Student: We have a PDZ domain-containing protein from Dorylaimia, possibly just one domain of it, and a nanobody.

Target sequence: MSTTETVTVRMSRSDPSTIWGFRLHGGKEFSTPLVISKVTERSLSERAGLKEGDQVVSISGRSAASMFHKEAQEAIFACGDNVELVVQRY

Starting nanobody: QVQLQESGGGLVQAGGSLRLSCAASGSPISDYFAGWYRQAPGKQRELVAAISSLGYTIYANSVKGRFTISRDNAANTVYLQMNSLKPEDTAVYYCNVSDDMLVPDPDEYWGQGTQVTVSS

In silico complex, binder last:
Amino acid sequence: MSTTETVTVRMSRSDPSTIWGFRLHGGKEFSTPLVISKVTERSLSERAGLKEGDQVVSISGRSAASMFHKEAQEAIFACGDNVELVVQRY
Amino acid sequence: QVQLQESGGGLVQAGGSLRLSCAASGSPISDYFAGWYRQAPGKQRELVAAISSLGYTIYANSVKGRFTISRDNAANTVYLQMNSLKPEDTAVYYCNVSDDMLVPDPDEYWGQGTQVTVSS
């Protein structure tokens, strides 16, 4: 029996020009979960504890379970300077 | 594949205005995130402004209220209107499009850059 861990990753930036430092893969149109496919070394995302392979469950309170890929990207973009990701980690 | 060509740079006095254009060819960019970046000598390339495929915009704090990013999907073109220019805006300005996240990535589409020089 594998255990999954639910992790809440909260990130803030003082300037919108600062990159978060992660990429997404998957989404509803691909019939695959939204997952973190890259975390940039020394980024805000790495410092906040985001990891490659994390499955995105929610984006700042919005369920990600049925999001299209671009919809998830737009949701992150719309969060501005404060992003909360809830992820499942195996 | 997308090719990007920036134009509209030049020499301008402080307080002046310029409008940069980024014309895309090869494929439509309507579904892409688009952004303007700049790089001054000896500095890292930094994000100036970005626009999502849905029209959400973000601006670096240093340019808020002075610069406006926009897009014209019918013309396959992204613009940067730069008003109230300051000497610290002097840099090479690059256009970028991405089909995923708006993050500098060597595997993404970039133009060759256009020089903006603001004299005091």
């Amino acid at each position: 029996m594998s255990t999954t861990e639910t992790v809440t990753v909260r990130m803030s930036r003082s300037d919108p020009s600062t990159i978060w430092g992660f990429r997404l893969h998957g989404g509803k149109e691909f019939s695959t979960p939204l997952v973190i496919s890259k975390v940039t070394e020394r980024s805000l995302s790495e410092r906040a504890g985001l990891k490659e392979g994390d499955q995105v469950v929610s984006i700042s309170g919005r369920s990600a379970a049925s999001m299209f890929h671009k919809e998830a990207q737009e949701a992150i973009f719309a969060c501005g300077d404060n992003v909360e990701l809830v992820v499942q980690r195996y | 594949q997308v090719q990007l060509q920036e134009s509209g740079g030049g020499l301008v006095q402080a307080g002046g205005s310029l409008r940069l254009s980024c014309a895309a060819s090869g494929s439509p960019i309507s579904d892409y995130f688009a952004g303007w970046y700049r790089q001054a000598p000896g500095k890292q390339r930094e994000l100036v402004a970005a626009i999502s495929s849905l029209g959400y915009t973000i601006y670096a704090n240093s340019v808020k209220g002075r610069f406006t990013i926009s897009r014209d999907n019918a013309a396959n073109t992204v613009y940067l209107q730069m008003n109230s220019l300051k000497p610290e805006d002097t840099a090479v300005y690059y256009c970028n499009v991405s089909d995923d996240m708006l993050v500098p990535d060597p595997d993404e589409y970039w133009g060759q850059g256009t020089q903006v020089t603001v004299s005091s």

How does the nanobody sit?

Tutor: All structures and binding effects here are computed predictions rather than measurements. Numbering is sequential along each chain, not by an antibody scheme.

The nanobody's Phe33, in CDR1, rests against the target's helical Lys70, Gln73, Glu74 and Phe77. CDR2 hydrogen-bonds to Glu74 and gathers around Phe77. Framework residues Leu47 and Asn61 meet the target loop spanning Ser14 to Ser17. In CDR3, Asp100 and Asp105 form salt bridges with Arg23, on a target strand.

Student: What does L54A, in CDR2, do?

Tutor: Predicted affinity is about unchanged, so the start remains the running best. Like leucine, alanine touches the target's Glu74 and hydrogen-bonds to it through the backbone, while the binder's Val103 gains a backbone bond to Arg23. The longer side chain seems dispensable.

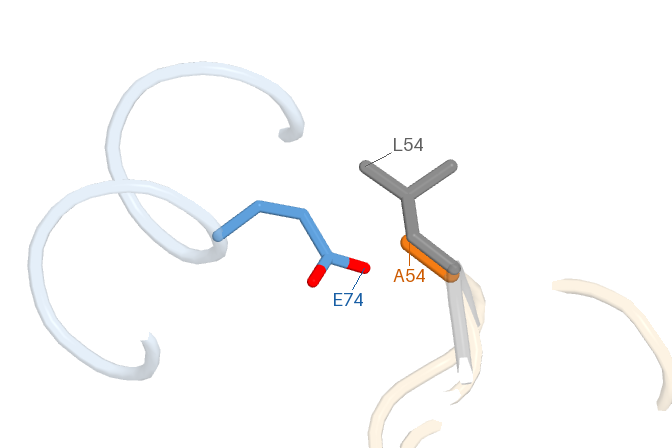
L54A beside the target's Glu74, with the old side chain gray, the new one orange and target residues blue, as in all close-ups. In every panel, a dashed line is a polar contact in that particular model; the text counts only contacts that most of the models share.

Student: And S52E, in the same loop?

Tutor: It is predicted to weaken binding greatly and is dropped. Ser52 hydrogen-bonds to the target's Glu74 and lies against Phe77. The glutamate variant has no reliable pose, so its contacts are unknown. A longer, negative side chain plausibly crowds the site and repels Glu74.

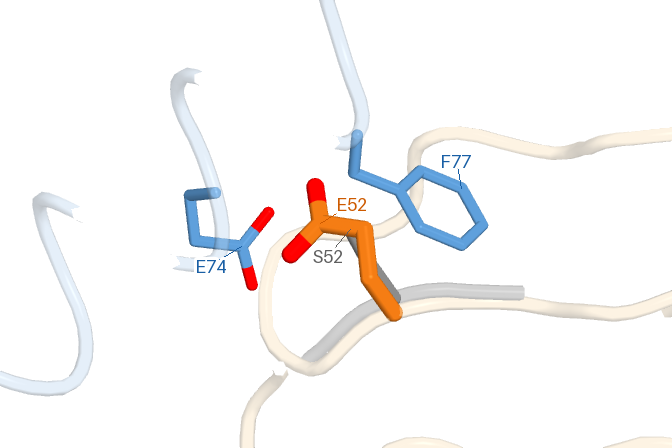
S52E laid onto the earlier design's pose, with the target's Glu74 and Phe77.

Student: What about L102F, in CDR3?

Tutor: Predicted affinity rises, making this the running best. Leucine only grazes the target's Ile19. Phenylalanine nestles among Trp20, Phe22, Gln73 and Ile76, and its backbone hydrogen-bonds to that of Gly21. The binder's Phe33 loses touch with Lys70 and Glu74, but filling this largely hydrophobic pocket apparently outweighs that.

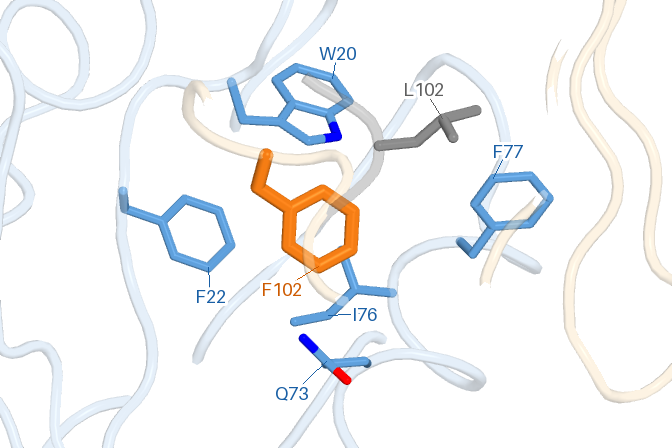
L102F with the old binder laid onto the new pose, among the target's Trp20, Phe22, Gln73, Ile76 and Phe77.

Student: With Phe102 in place, how does Y56P fare?

Tutor: It is inferior by the score, so Tyr56 stays. This CDR2 tyrosine covers the target's Phe77 and Ala78, whereas proline reaches only Phe77. The binder's Leu54 also loses its backbone bond to Glu74. Proline probably both covers less helix and distorts the loop.

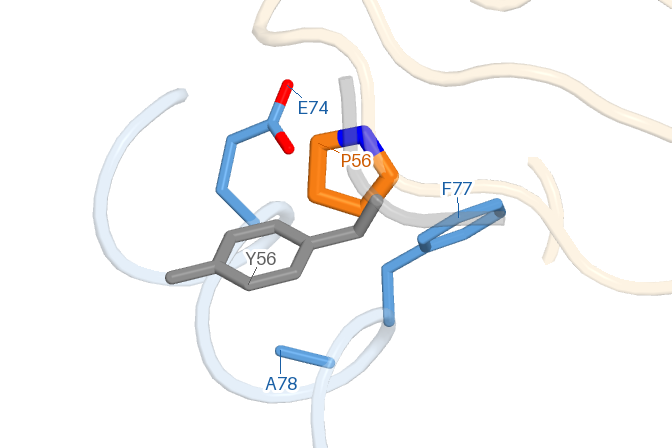
Y56P near the target's Glu74, Phe77 and Ala78.

Student: F102Y adds a hydroxyl to the ring. What follows?

Tutor: Predicted affinity falls sharply, and Phe102 is kept. Tyrosine retains the target's Trp20, Ile76 and Gly21 contacts and adds hydrogen bonds to the backbone of Gln73 and Phe77. However, it stops packing against Phe22 and Gln73, and the binder's Asn61 loses packing with Asp15. Accommodating the hydroxyl may unseat the ring, so added hydrogen bonds need not help.

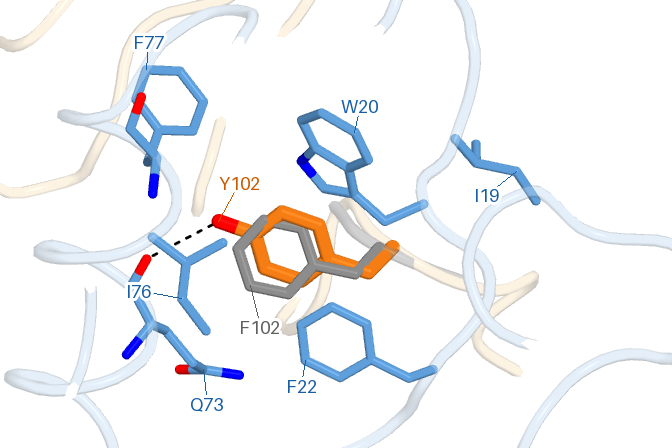
F102Y among the target's Ile19, Trp20, Phe22, Gln73, Ile76 and Phe77.

Student: What happens with P106S, further along CDR3?

Tutor: The mutation is predicted to weaken binding substantially and is discarded. Proline and serine both just brush the target's Arg23, so local contacts don't explain it. Elsewhere, the binder's Phe102 loses Phe22, and Asn61 loses its packing and backbone bond with Asp15, which suggests an indirect effect on the pose.

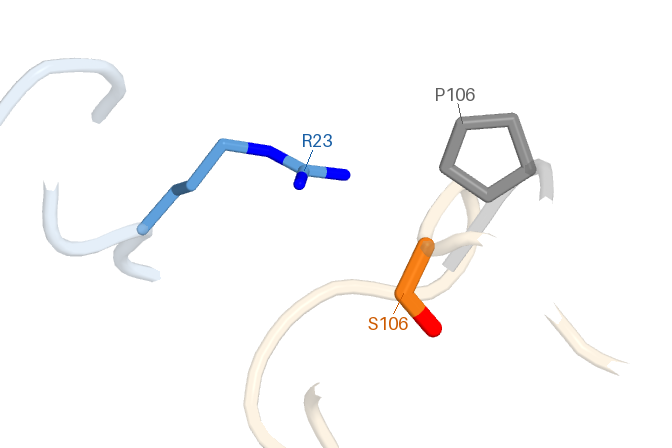
P106S with the old binder laid onto the new pose, beside the target's Arg23.

Student: And V103W, next to the phenylalanine?

Tutor: Predicted affinity falls, so valine remains. Val103 lies against the target's strand residues Phe22 and Arg23. Tryptophan keeps both and extends to Lys38 and Thr40, and the binder's Phe33 regains Lys70. But Phe102 loses its Gly21 backbone bond and its Phe22 contact. The bulk seems to gain surface at its neighbor's expense.

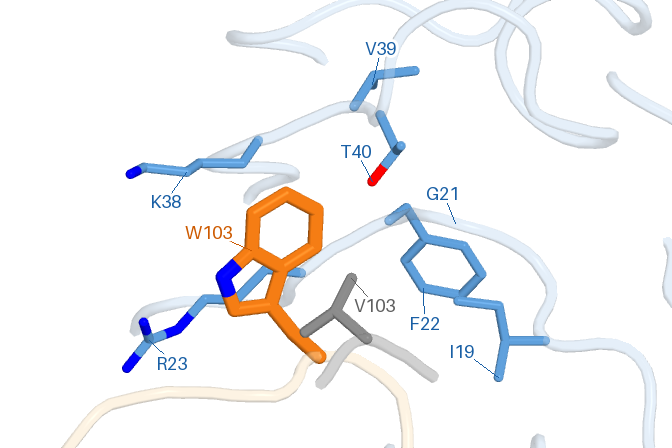
V103W with the target's Ile19, Gly21, Phe22, Arg23, Lys38, Val39 and Thr40.

Student: Back in CDR2, what does I58A do?

Tutor: It is superior by the score and becomes the running best. Alanine touches the target's Pro16 and Phe77, as isoleucine does. The framework's Leu47 now reaches Pro16 too, although Asn61 loses packing with Asp15. Perhaps the smaller side chain lets the target loop settle closer.

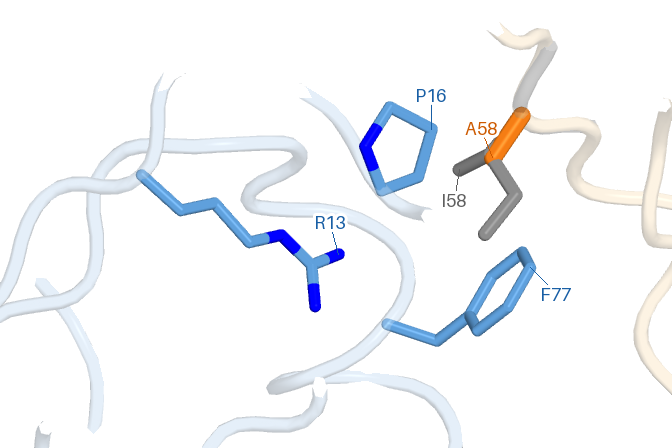
I58A near the target's Arg13, Pro16 and Phe77.

Student: Carrying Phe102 and Ala58 forward, what about D100Q?

Tutor: Predicted affinity drops steeply, so Asp100 stays. This CDR3 aspartate forms a salt bridge with the target's Arg23. Glutamine instead lies against Arg23, Leu24 and Gln73, hydrogen-bonding to Gln73 and the Leu24 backbone. Elsewhere in the binder, Asp105 gains an Arg23 salt bridge, Phe33 meets Glu74 and Asn61 adds a bond to Asp15, but Asp99 loses its backbone bond to Gln73. That loss and the missing charge may outweigh the gains.

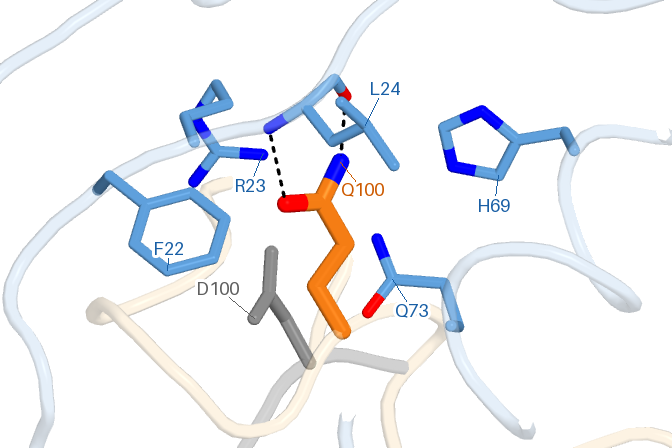
D100Q among the target's Phe22, Arg23, Leu24, His69 and Gln73.

Student: How does F102V compare with the running best?

Tutor: It is far inferior by the score and is set aside. By now Phe102 contacts the target's Trp20, Phe22, Gln73, Ile76 and Phe77, with backbone bonds to Gly21 and Phe22. Valine keeps only the packing with Phe22 and Ile76. The binder's Asp99 picks up Lys70 and Asp100 touches Gln73, but these apparently cannot compensate for an underfilled pocket.

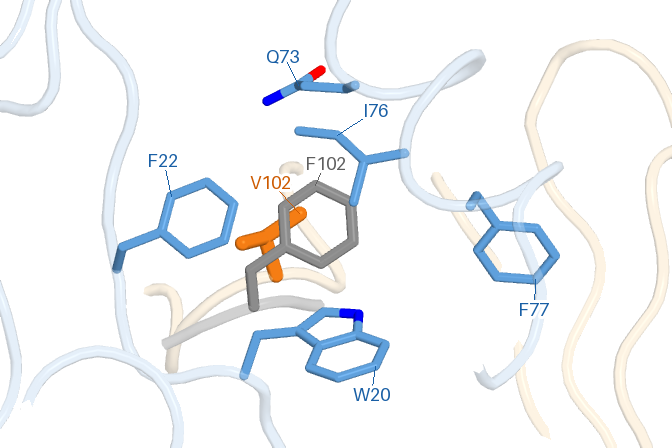
F102V among the target's Trp20, Phe22, Gln73, Ile76 and Phe77.

Student: What does S52Y give?

Tutor: A large fall in predicted affinity, so Ser52 is retained. Serine's contacts with the target's Glu74 and Phe77 give way to a complex that cannot be modelled with confidence. Since neutral tyrosine fares poorly like charged glutamate, size is a likely shared cause.

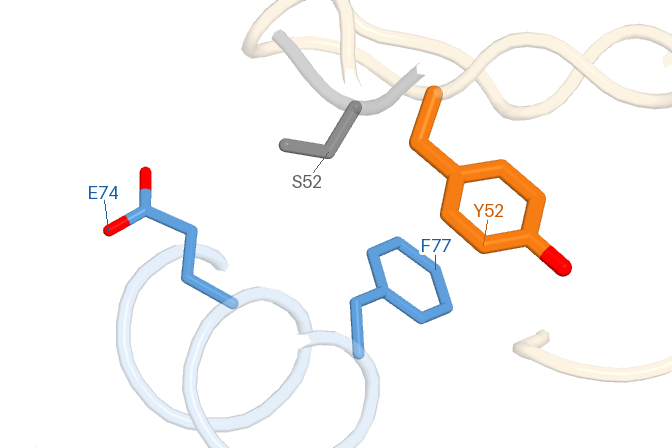
S52Y beside the target's Glu74 and Phe77.

Student: And P106A?

Tutor: It is about level by the score, and the running best keeps proline. Alanine likewise only skims the target's Arg23. The binder's Pro104 gains Thr40, and Asp105 gains salt bridges with Arg23 and Lys38, without net benefit. Proline's rigidity therefore seems unnecessary, and why serine differs so much remains unclear.

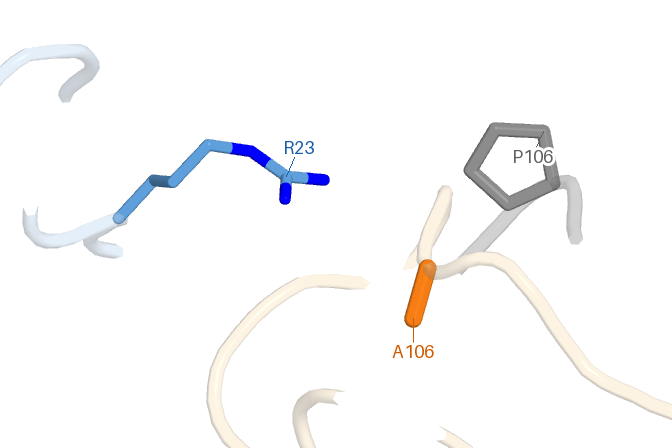
P106A with the old binder laid onto the new pose, beside the target's Arg23.

Student: What about L54H together with P106E?

Tutor: The pair is predicted to weaken binding markedly, and neither is kept. His54 preserves leucine's packing and backbone bond with the target's Glu74, while Glu106 gives up the faint Arg23 contact. The binder's Val103 gains Gly21, but Phe102 loses Phe77 and its backbone bond to Phe22. A loosened Phe102 may be responsible, though this trial cannot assign the effect to either mutation.

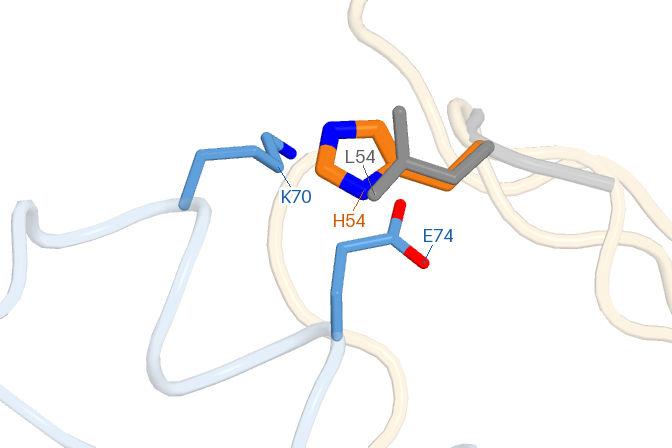
L54H near the target's Lys70 and Glu74.

Student: Methionine is hydrophobic and flexible. How does F102M do?

Tutor: Predicted affinity falls a long way, so phenylalanine stays. Methionine keeps the backbone bonds to the target's Gly21 and Phe22, touches Phe22 and Ile76, and reaches Leu24. It loses Trp20, Gln73 and Phe77. Backbone pairing seems insufficient without a broad, flat ring filling the pocket.

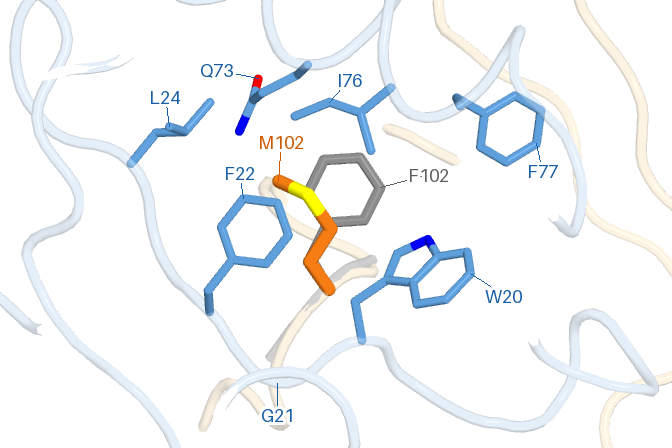
F102M among the target's Trp20, Gly21, Phe22, Leu24, Gln73, Ile76 and Phe77.

Student: What comes of S53A with G55L, both in CDR2?

Tutor: Together they are predicted to strengthen binding, and both join the running best. Ala53 loses serine's side-chain hydrogen bond to the target's Glu74 but keeps the backbone one. Position 55 has no lasting target contact as glycine or leucine. The contacts don't explain the gain, and neither mutation can be credited alone.

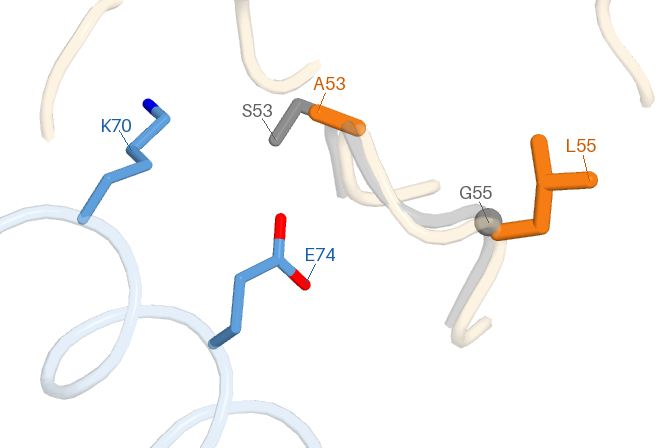
S53A and G55L, with the target's Lys70 and Glu74.

Student: On that design, what does V103T do?

Tutor: Predicted affinity rises, and this becomes the running best. Valine touches the target's Phe22 and Arg23, threonine only Arg23. However, the binder's Pro104 now meets Thr40, and Asp105 gains a backbone bond and a salt bridge with Arg23. Threonine is about valine's size but polar, which may suit this charged neighborhood and let the loop settle against it.

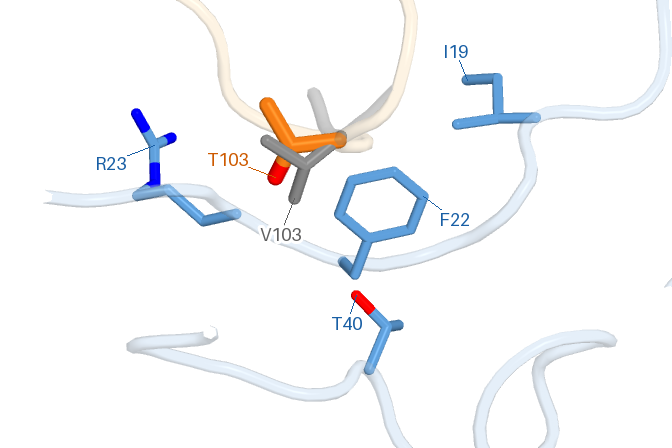
V103T with the target's Ile19, Phe22, Arg23 and Thr40.

Student: And D107L, in CDR3?

Tutor: Predicted affinity holds roughly steady, so Asp107 remains. Neither aspartate nor leucine keeps any stable contact with the target, which probably explains why removing the charge matters little.

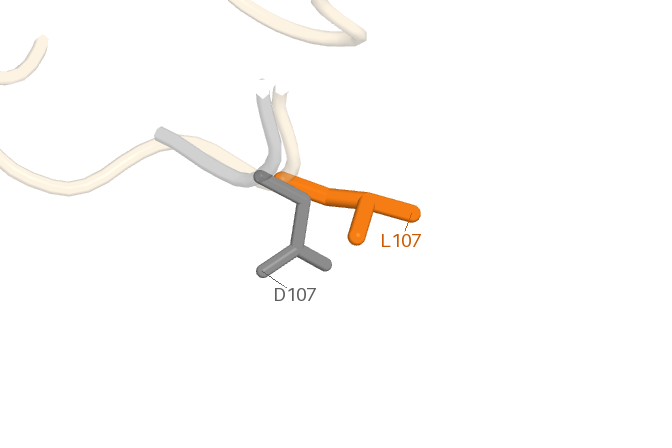
D107L, with no target residue close enough to be drawn.

Student: Which design is best overall?

Tutor: The one carrying S53A, G55L, I58A, L102F and V103T. Its predicted affinity is far above the start's, and its interface is modelled with confidence.

Final sequence: QVQLQESGGGLVQAGGSLRLSCAASGSPISDYFAGWYRQAPGKQRELVAAISALLYTAYANSVKGRFTISRDNAANTVYLQMNSLKPEDTAVYYCNVSDDMFTPDPDEYWGQGTQVTVSS

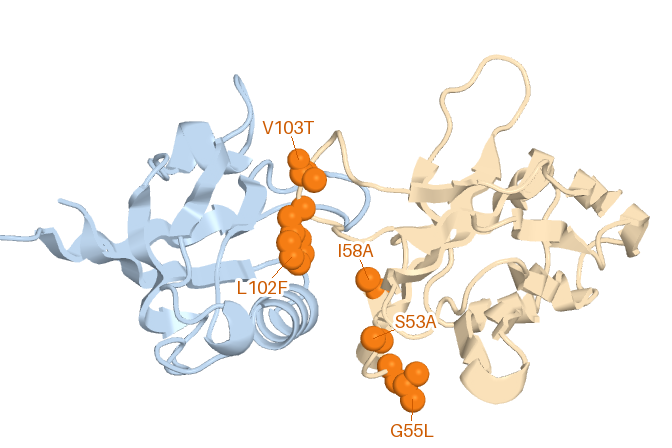
The whole final complex, with the target pale blue, the binder pale orange and side chains that differ from the start as orange spheres.

Student: So what does this target want from a binder?

Tutor: The predictions favor phenylalanine at binder position 102, filling the pocket of the target's Trp20, Phe22, Gln73, Ile76 and Phe77 while its backbone pairs with Gly21 and Phe22. Leucine, valine, methionine and tyrosine all do worse. Beside it they favor a compact, polar Thr103, with Asp105 meeting the target's Arg23. Aspartate is also preferred to glutamine at 100, although its own salt bridge is not evident in the final model.

Along the target's helix, they favor a small Ser52 bonding to Glu74, an aromatic Tyr56 covering Phe77 and Ala78, and a small Ala58 near Pro16. The binder's Phe33, Leu47 and Asn61 complete the surface, though none is varied here. Ala53 and Leu55 are supported only as a pair, while position 54 tolerates alanine and 107 leucine.

The predictions argue against large side chains at 52, proline at 56, tryptophan at 103, serine at 106, and His54 combined with Glu106. Above all, they disfavor extra contacts that come at the cost of Phe102's fit.